# Design review: a helical minibinder against a predicted Clostridia nucleotidyltransferase

Target sequence, a predicted nucleotidyltransferase from Clostridia (possibly a single domain of it): MKFGLKEEQLQSIVEVIREVEKIEKASIFGSRARGDYEKTSDIDIAIYAPEISSLELNLLRDKLEQLDIIYKIDVVDFFNISKQGLIDNIKEEGKVIYEKADYKLQIKDYSDQVSEN

Starting binder, 68 residues: SNLTRRQMIQLLKFLLRRMPRRDQAEVTEEVERRGTESPEVLEEIFEKILRMSEEYRRLYREFVASLQ

Predicted structure:
């Protein structure tokens, strides 16, 4: 069990995310990433997708909702977050569940540029 | 019932999101233990939920009506 999820549950989430070509990376954050989740806790996911449209994001949310997963799945678009506190939380506690091969190189460069205090 | 397995999963989510925490945790544990692959198991879980409260029976009827 990772993040309080069965392996097949986590894999089904990753498979849906992978289908969206514009997603470079995805992380679980919040209580399931910290390990202080309750049995009924939501699954909080940050996606790193600079070019994703609102339509594509809504389609992703719909596909995730159709999975055999009884927990609520909440998706945030990392690059569209306006609240710095949420950005900081995701950077601090996020656990990567999906990386596109090219995304590792791109995120490393981006992280180095924004790692200044 | 005449619900597909997919509709049963959506009904289960609908009910769980409208339960107080204690009931939600009890039902969640049952679902985790038994899984969701079998329509027969899902129906047994619904029978349990519907016996817990008239509110859940009402919500069940509301969901089924919304499929019209």
């Amino acid at each position: 069990m990772k993040f309080g999820l069965k392996e097949e549950q986590l894999q089904s989430i990753v498979e849906v995310i992978r289908e969206v070509e514009k997603i470079e990376k995805a992380s679980i954050f919040g209580s399931r990433a910290r390990g202080d989740y309750e049995k009924t806790s939501d699954i909080d996911i940050a996606i790193y997708a600079p070019e994703i449209s609102s339509l594509e994001l809504n389609l992703l949310r719909d596909k995730l909702e159709q999975l055999d997963i009884i927990y609520k799945i909440d998706v945030v678009d990392f690059f569209n977050i306006s609240k710095q506190g949420l950005i900081d939380n995701i950077k601090e506690e996020g656990k990567v569940i999906y990386e596109k091969a090219d995304y590792k190189l791109q995120i490393k460069d981006y992280s180095d540029q924004v790692s200044e205090n | 019932s005449n619900l597909t397995r997919r509709q049963m999963i959506q009904l289960l989510k609908f009910l769980l999101r409208r339960m107080p925490r204690r009931d939600q945790a009890e039902v969640t544990e049952e679902v985790e233990r038994r899984g969701t692959e079998s329509p027969e198991v899902l129906e047994e879980i619904f029978e349990k939920i519907l016996r817990m409260s008239e509110e859940y029976r009402r919500l069940y009827r509301e969901f089924v009506a919304s499929l019209q």

The site consisted mostly of loops. On the target, helical Glu65 and Gln66 led into a loop running from Leu67 to Lys72, and another loop contributed Glu38, Lys39 and Thr40. The binder met this surface with its first two helices, helix 1 lying along the Glu65 to Ile70 stretch and helix 2 reaching the Glu38 to Thr40 loop as well as Ile70 and Tyr71.

All structures described here were computed, and every gain, loss or neutral effect is an estimate from computation rather than a measurement. Each trial made one substitution in the reference, meaning the best design up to that point, which was initially the starting binder.

## Trial 1: K13M

K13M, in helix 1 of the binder, was predicted to be severely damaging. Lys13 had hydrogen-bonded to the backbone of the target's Glu65, Leu67 and Ile69 while packing against Ile70. With methionine, the binder could not be placed on the target with confidence. Methionine retains a long, flexible chain but has no ammonium group, so packing alone was probably no replacement for hydrogen bonds to backbone carbonyls.

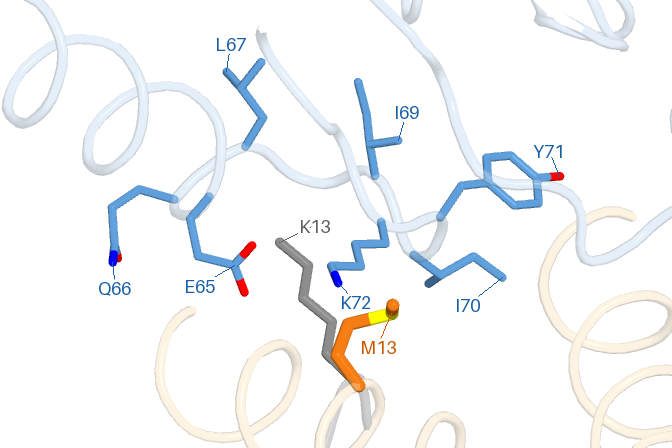
K13M laid onto the reference pose, with the old side chain in gray, the new one in orange and target residues, including Glu65, Leu67, Ile69 and Ile70, in blue. Only one of the repeated predictions is pictured each time, with dashes for its possible hydrogen bonds; the description keeps to bonds found in a majority of the models.

## Trial 2: R5F

Placing phenylalanine near the start of helix 1, R5F, was predicted to diminish binding sharply. The binder's Arg5 had formed a salt bridge with the target's Asp68, and the variant had no reliable binding pose. An aromatic ring cannot pair with a carboxylate as arginine does, and its rigid, nonpolar bulk may have been a further liability beside a charged residue.

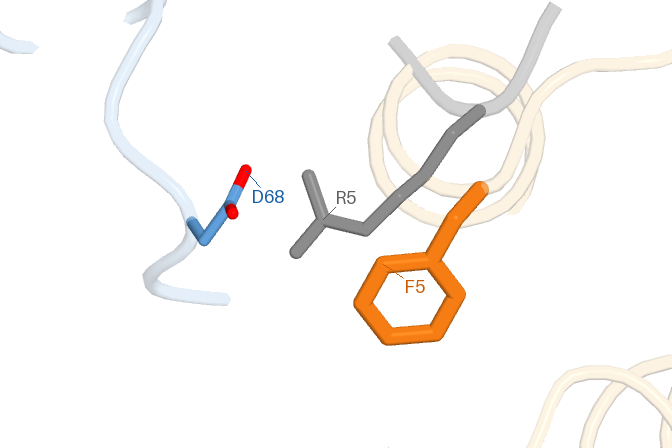
R5F beside the target's Asp68.

## Trial 3: R17K

The R17K variant was expected to be a weaker binder. In the reference, Arg17 of helix 1 made a salt bridge with the target's Glu65. Lysine preserved the charge, yet the modelled complex became uncertain. This suggested that the longer reach of arginine, or the ability of its flat guanidinium group to donate hydrogen bonds in several directions, also mattered.

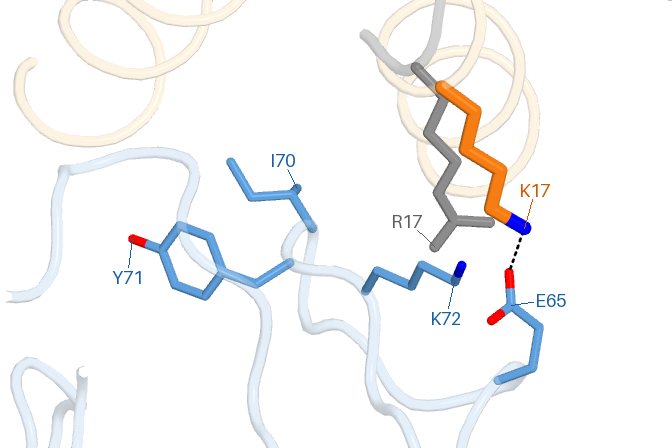
R17K with the target's Glu65, Ile70, Tyr71 and Lys72.

## Trial 4: K13E

A large loss of binding was predicted for K13E. The hydrogen bonds from the binder's Lys13 to the target backbone required a donor, which a charged glutamate cannot supply, and no trustworthy pose emerged. The substitution would also bring negative charge toward carbonyl oxygens and the acidic Glu65, a plausible source of repulsion.

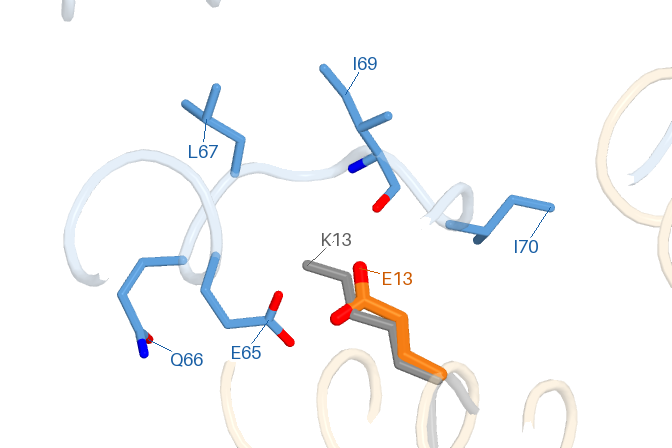
K13E laid onto the reference pose, near the target's Glu65, Leu67, Ile69 and Ile70.

## Trial 5: R17L

R17L was predicted to be highly damaging. Leucine suits a helix, but it is short and uncharged and could not continue the salt bridge from binder position 17 to the target's Glu65. The binder's placement was again unresolved. The penalty exceeded that for lysine, consistent with positive charge providing part of what this position needed.

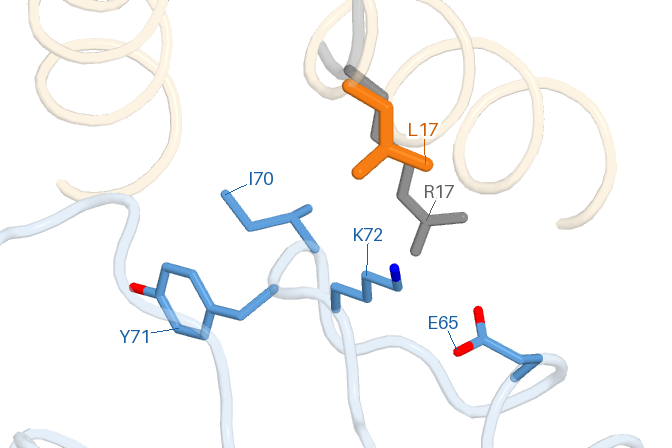
R17L shown against the target's Glu65 and Ile70 to Lys72.

## Trial 6: K13G

With K13G, the design was expected to be a much weaker binder. Glycine removed the side chain that had both hydrogen-bonded to the target backbone and rested on Ile70, and the prediction settled on no dependable arrangement. Glycine can also destabilize a helix. However, the helix-friendly methionine and glutamate had fared badly too, so loss of the lysine's interactions was the simpler explanation.

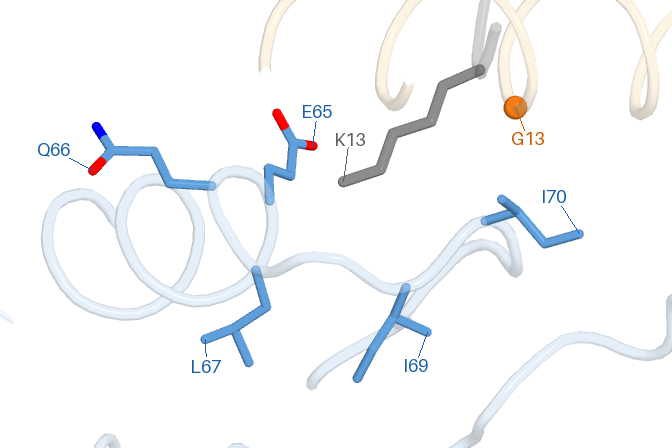
K13G next to the target's Glu65, Gln66, Leu67, Ile69 and Ile70.

## Trial 7: R17E

The charge reversal R17E was predicted to diminish binding greatly. Where the binder's Arg17 had paired with the target's Glu65, the substitution would set one carboxylate opposite another. The variant lacked a credible docked structure, so repulsion could only be inferred. Since leucine had also incurred a large penalty, simply losing the arginine may have accounted for much of the effect.

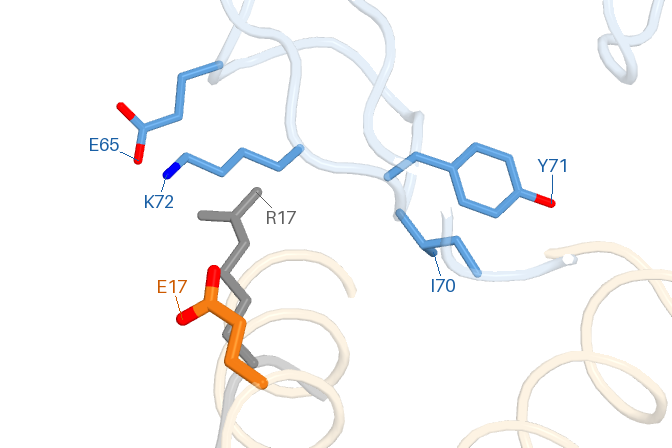
R17E and the target's Glu65, Ile70, Tyr71 and Lys72.

## Trial 8: L16E

For L16E, in helix 1, the predicted effect was very damaging. The binder's Leu16 had packed against the target's Ile70, as had Leu12, Thr28 and Val31. With glutamate, no convincing complex was obtained. Burying a carboxylate against isoleucine means giving up water without gaining a polar partner, which probably disrupted this hydrophobic patch and may also have disturbed packing between the binder's helices.

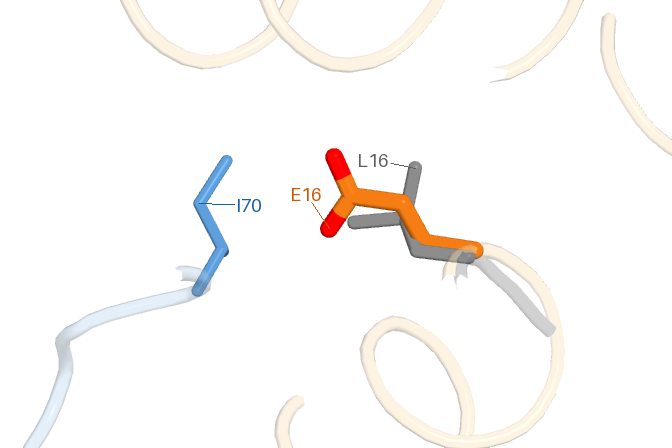
L16E laid onto the reference pose beside the target's Ile70.

## Trial 9: T28V

T28V, in helix 2, was predicted to boost binding substantially. The binder's Thr28 had packed against the target's Lys39 and Ile70, and valine kept the same partners. The two side chains have nearly the same shape, but valine carries a methyl group in place of the hydroxyl. It probably offered a better match to Ile70 and the hydrocarbon portion of Lys39, without the cost of partly burying a polar group.

Contacts also shifted elsewhere. The binder's Arg17 gained a hydrogen bond to the backbone of the target's Ile70 and packed against Lys72, while the binder's Gln24 lost its packing on Thr40. The benefit may therefore have extended beyond the substituted position. The T28V design became the reference.

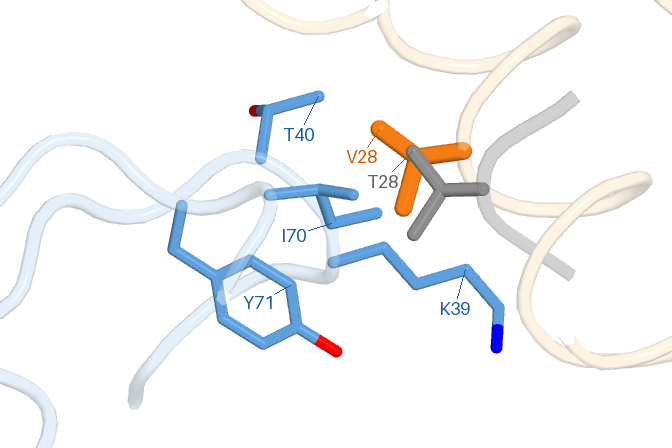
T28V among the target's Lys39, Thr40, Ile70 and Tyr71.

## Trial 10: R17E

Made this time in the Val28 reference, R17E was expected to give a far weaker binder. Arg17 now combined its salt bridge to the target's Glu65 with a hydrogen bond to the Ile70 backbone and packing on Lys72. Glutamate could reproduce neither of those polar interactions, and the pose could not be established. The improvement in helix 2 evidently did not compensate, nor did any attraction between glutamate and Lys72.

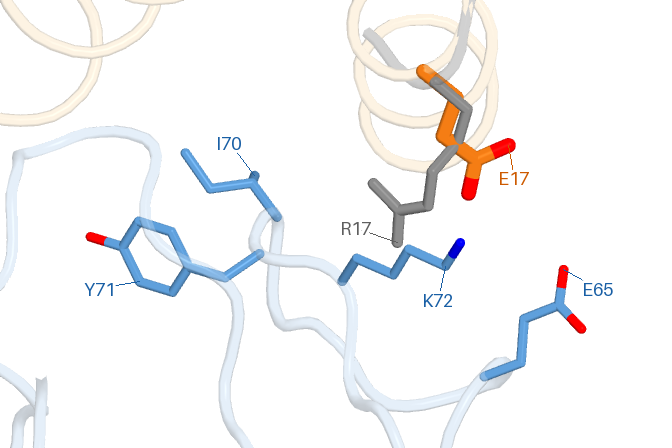
R17E in the Val28 design, with the target's Glu65, Ile70 and Lys72 nearby.

## Trial 11: K13R

K13R was predicted to be strongly damaging, despite retaining positive charge. In this reference, the binder's Lys13 hydrogen-bonded to the backbone of the target's Glu65, Leu67 and Ile69 and packed against Glu65, Ile69 and Ile70. Arginine left the binding mode in doubt. A compact ammonium group may fit among these carbonyls in a way that a broad, planar guanidinium cannot. Together with the methionine, glutamate and glycine results, this pointed to a need for both the chemistry and the shape of lysine.

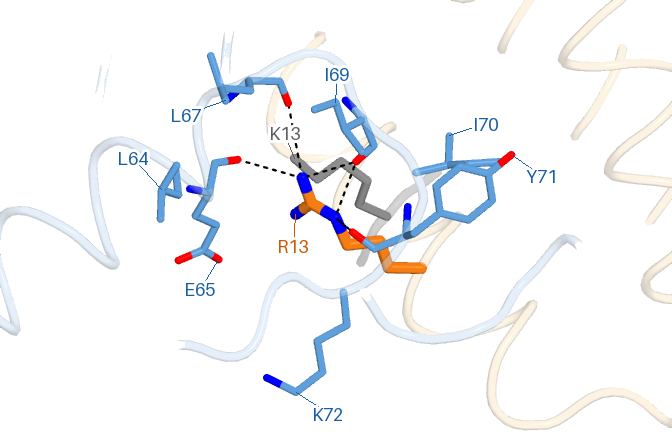
K13R with surrounding target residues, including Glu65, Leu67, Ile69 and Ile70.

## Trial 12: E32K

Binding was predicted to diminish steeply with E32K, in helix 2. In the reference, the binder's Glu32 made a salt bridge with the target's Lys39 and a hydrogen bond to Tyr71. The lysine variant yielded no well-defined complex. It would remove a hydrogen-bond acceptor and face Lys39 with a like charge, probably turning an attraction into a repulsion.

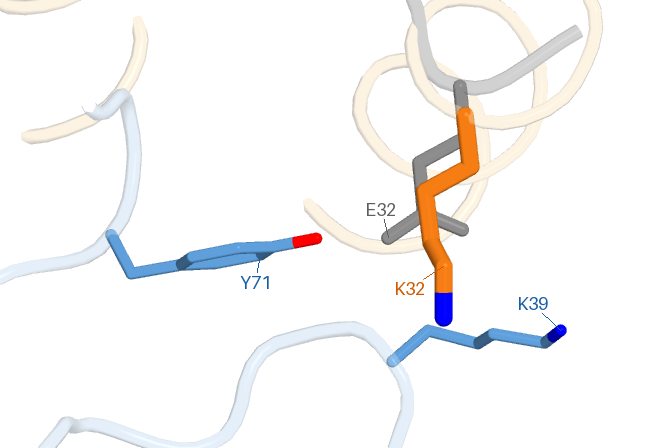
E32K near the target's Lys39 and Tyr71.

## Trial 13: E32M

The E32M design was expected to be a weaker binder than the reference. Methionine gave up the salt bridge to the target's Lys39 and the hydrogen bond to Tyr71, and only grazed the tyrosine. The binder's Ile9 regained packing on Asp68, a contact seen in the starting design, but this did not offset the loss. The milder penalty relative to E32K fitted the idea that removing the carboxylate was costly and that a positive charge added to the cost.

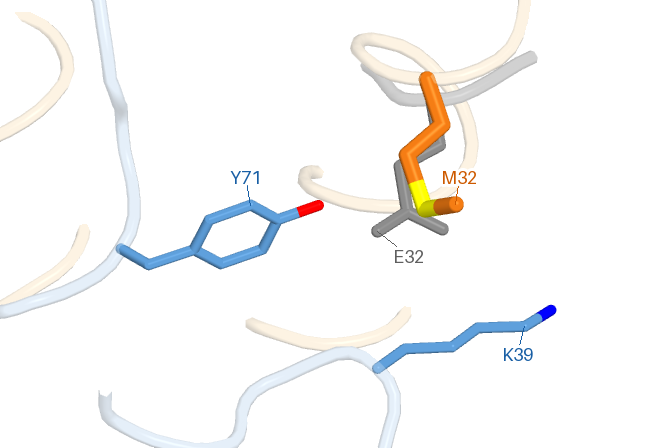
E32M alongside the target's Lys39 and Tyr71.

## Trial 14: R5A

R5A was predicted to be damaging. Shortening the binder's Arg5 to alanine removed the salt bridge with the target's Asp68 and left position 5 without a consistent contact, although Ile9 again packed on Asp68. Both substitutions at position 5 thus supported a role for the salt bridge. Alanine cost less than phenylalanine, but the two were tested in different references, so the difference could not be assigned to size alone.

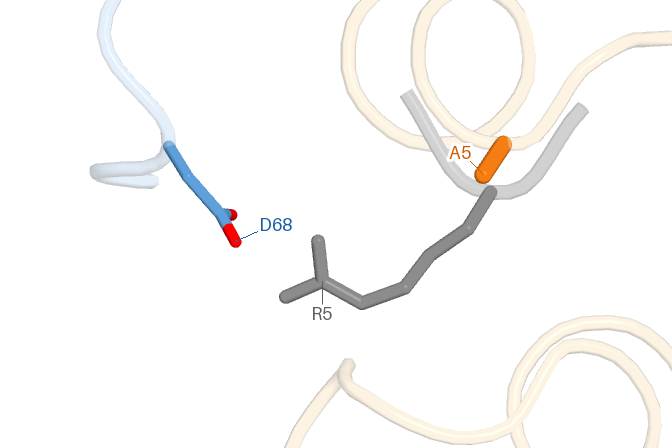
R5A and the target's Asp68.

## Trial 15: Q24A

Q24A, in helix 2, was predicted to be advantageous. The binder's Gln24 had only brushed the target's Thr40 in this reference, and alanine did the same. Elsewhere, the binder's Ile9 gained packing on Asp68 and Leu12 on Ile70, while Arg17 lost its hydrogen bond to the Ile70 backbone.

The contacts at position 24 did not explain the gain. Alanine strongly favors helices, and it may have steadied helix 2 or allowed the binder to settle more closely. The design carrying both T28V and Q24A became the reference.

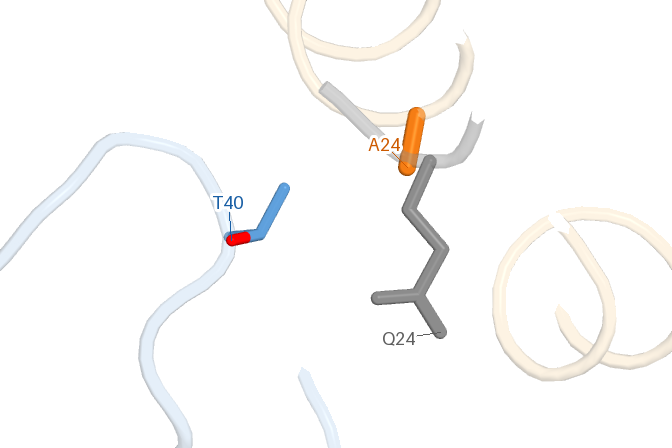
Q24A beside the target's Thr40.

## Trial 16: P39V

P39V, in helix 3 of the binder, was predicted to be tolerated, leaving binding about unchanged. Neither proline nor valine made a lasting contact with the target. Replacing proline frees the backbone, but any such effect apparently mattered little away from the interface. The reference kept Pro39.

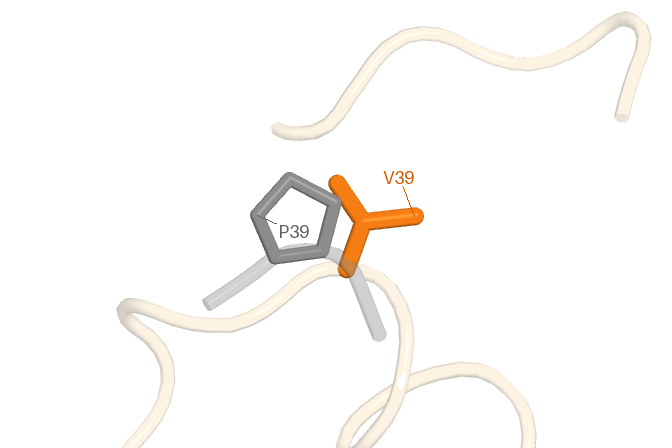
P39V, with no target residue close enough to be drawn.

## Trial 17: Q10R

Q10R, in helix 1, was predicted to have an essentially neutral effect on binding. The binder's Gln10 had hydrogen-bonded to the backbone of the target's Glu65, whereas arginine found no regular partner, and Ile9 lost its packing on Asp68. These contacts appeared to be dispensable, and an extra positive charge near the acidic stretch brought no evident benefit. The substitution was not carried forward.

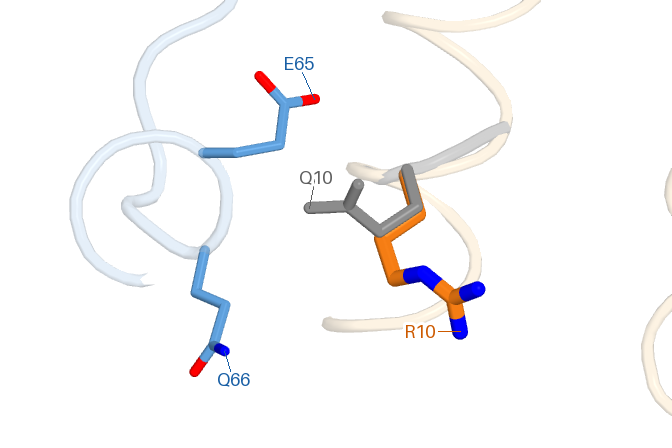
Q10R near the target's Glu65 and Gln66.

## The best design

The best design came from trial 15 and carried T28V and Q24A. It had a confidently modelled interface and was expected to be a much stronger binder than the starting design.

Final sequence: SNLTRRQMIQLLKFLLRRMPRRDAAEVVEEVERRGTESPEVLEEIFEKILRMSEEYRRLYREFVASLQ

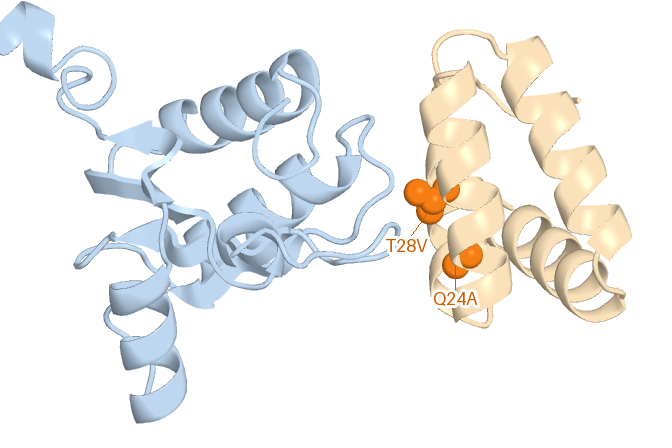
The final complex, with the target in pale blue, the binder in pale orange and the side chains changed by T28V and Q24A as orange spheres.

## What this target wants from a binder

The predictions favored a hydrophobic patch around the target's Ile70, bordered by well-matched polar side chains. The binder's Leu12, Leu16, Val28 and Val31 formed that patch. Valine was much preferred to threonine at position 28, and glutamate at position 16 was strongly disfavored. Positions 12 and 31 were not varied, so their roles rested on modelled contacts alone.

Around the patch, the predictions favored binder Lys13 against the target backbone at Glu65, Leu67 and Ile69, Arg17 against Glu65, Arg5 against Asp68, and Glu32 against Lys39 and Tyr71. Every replacement tried at these positions was predicted to diminish binding. The changes to avoid included charge reversals, nonpolar replacements and even the lysine and arginine exchanges at positions 13 and 17.

Outside these positions there was more freedom. Alanine was favored over glutamine at binder position 24, while positions 10 and 39 each tolerated the one substitution tried. The predicted gains came from keeping the charged anchors and making modest changes to helix 2.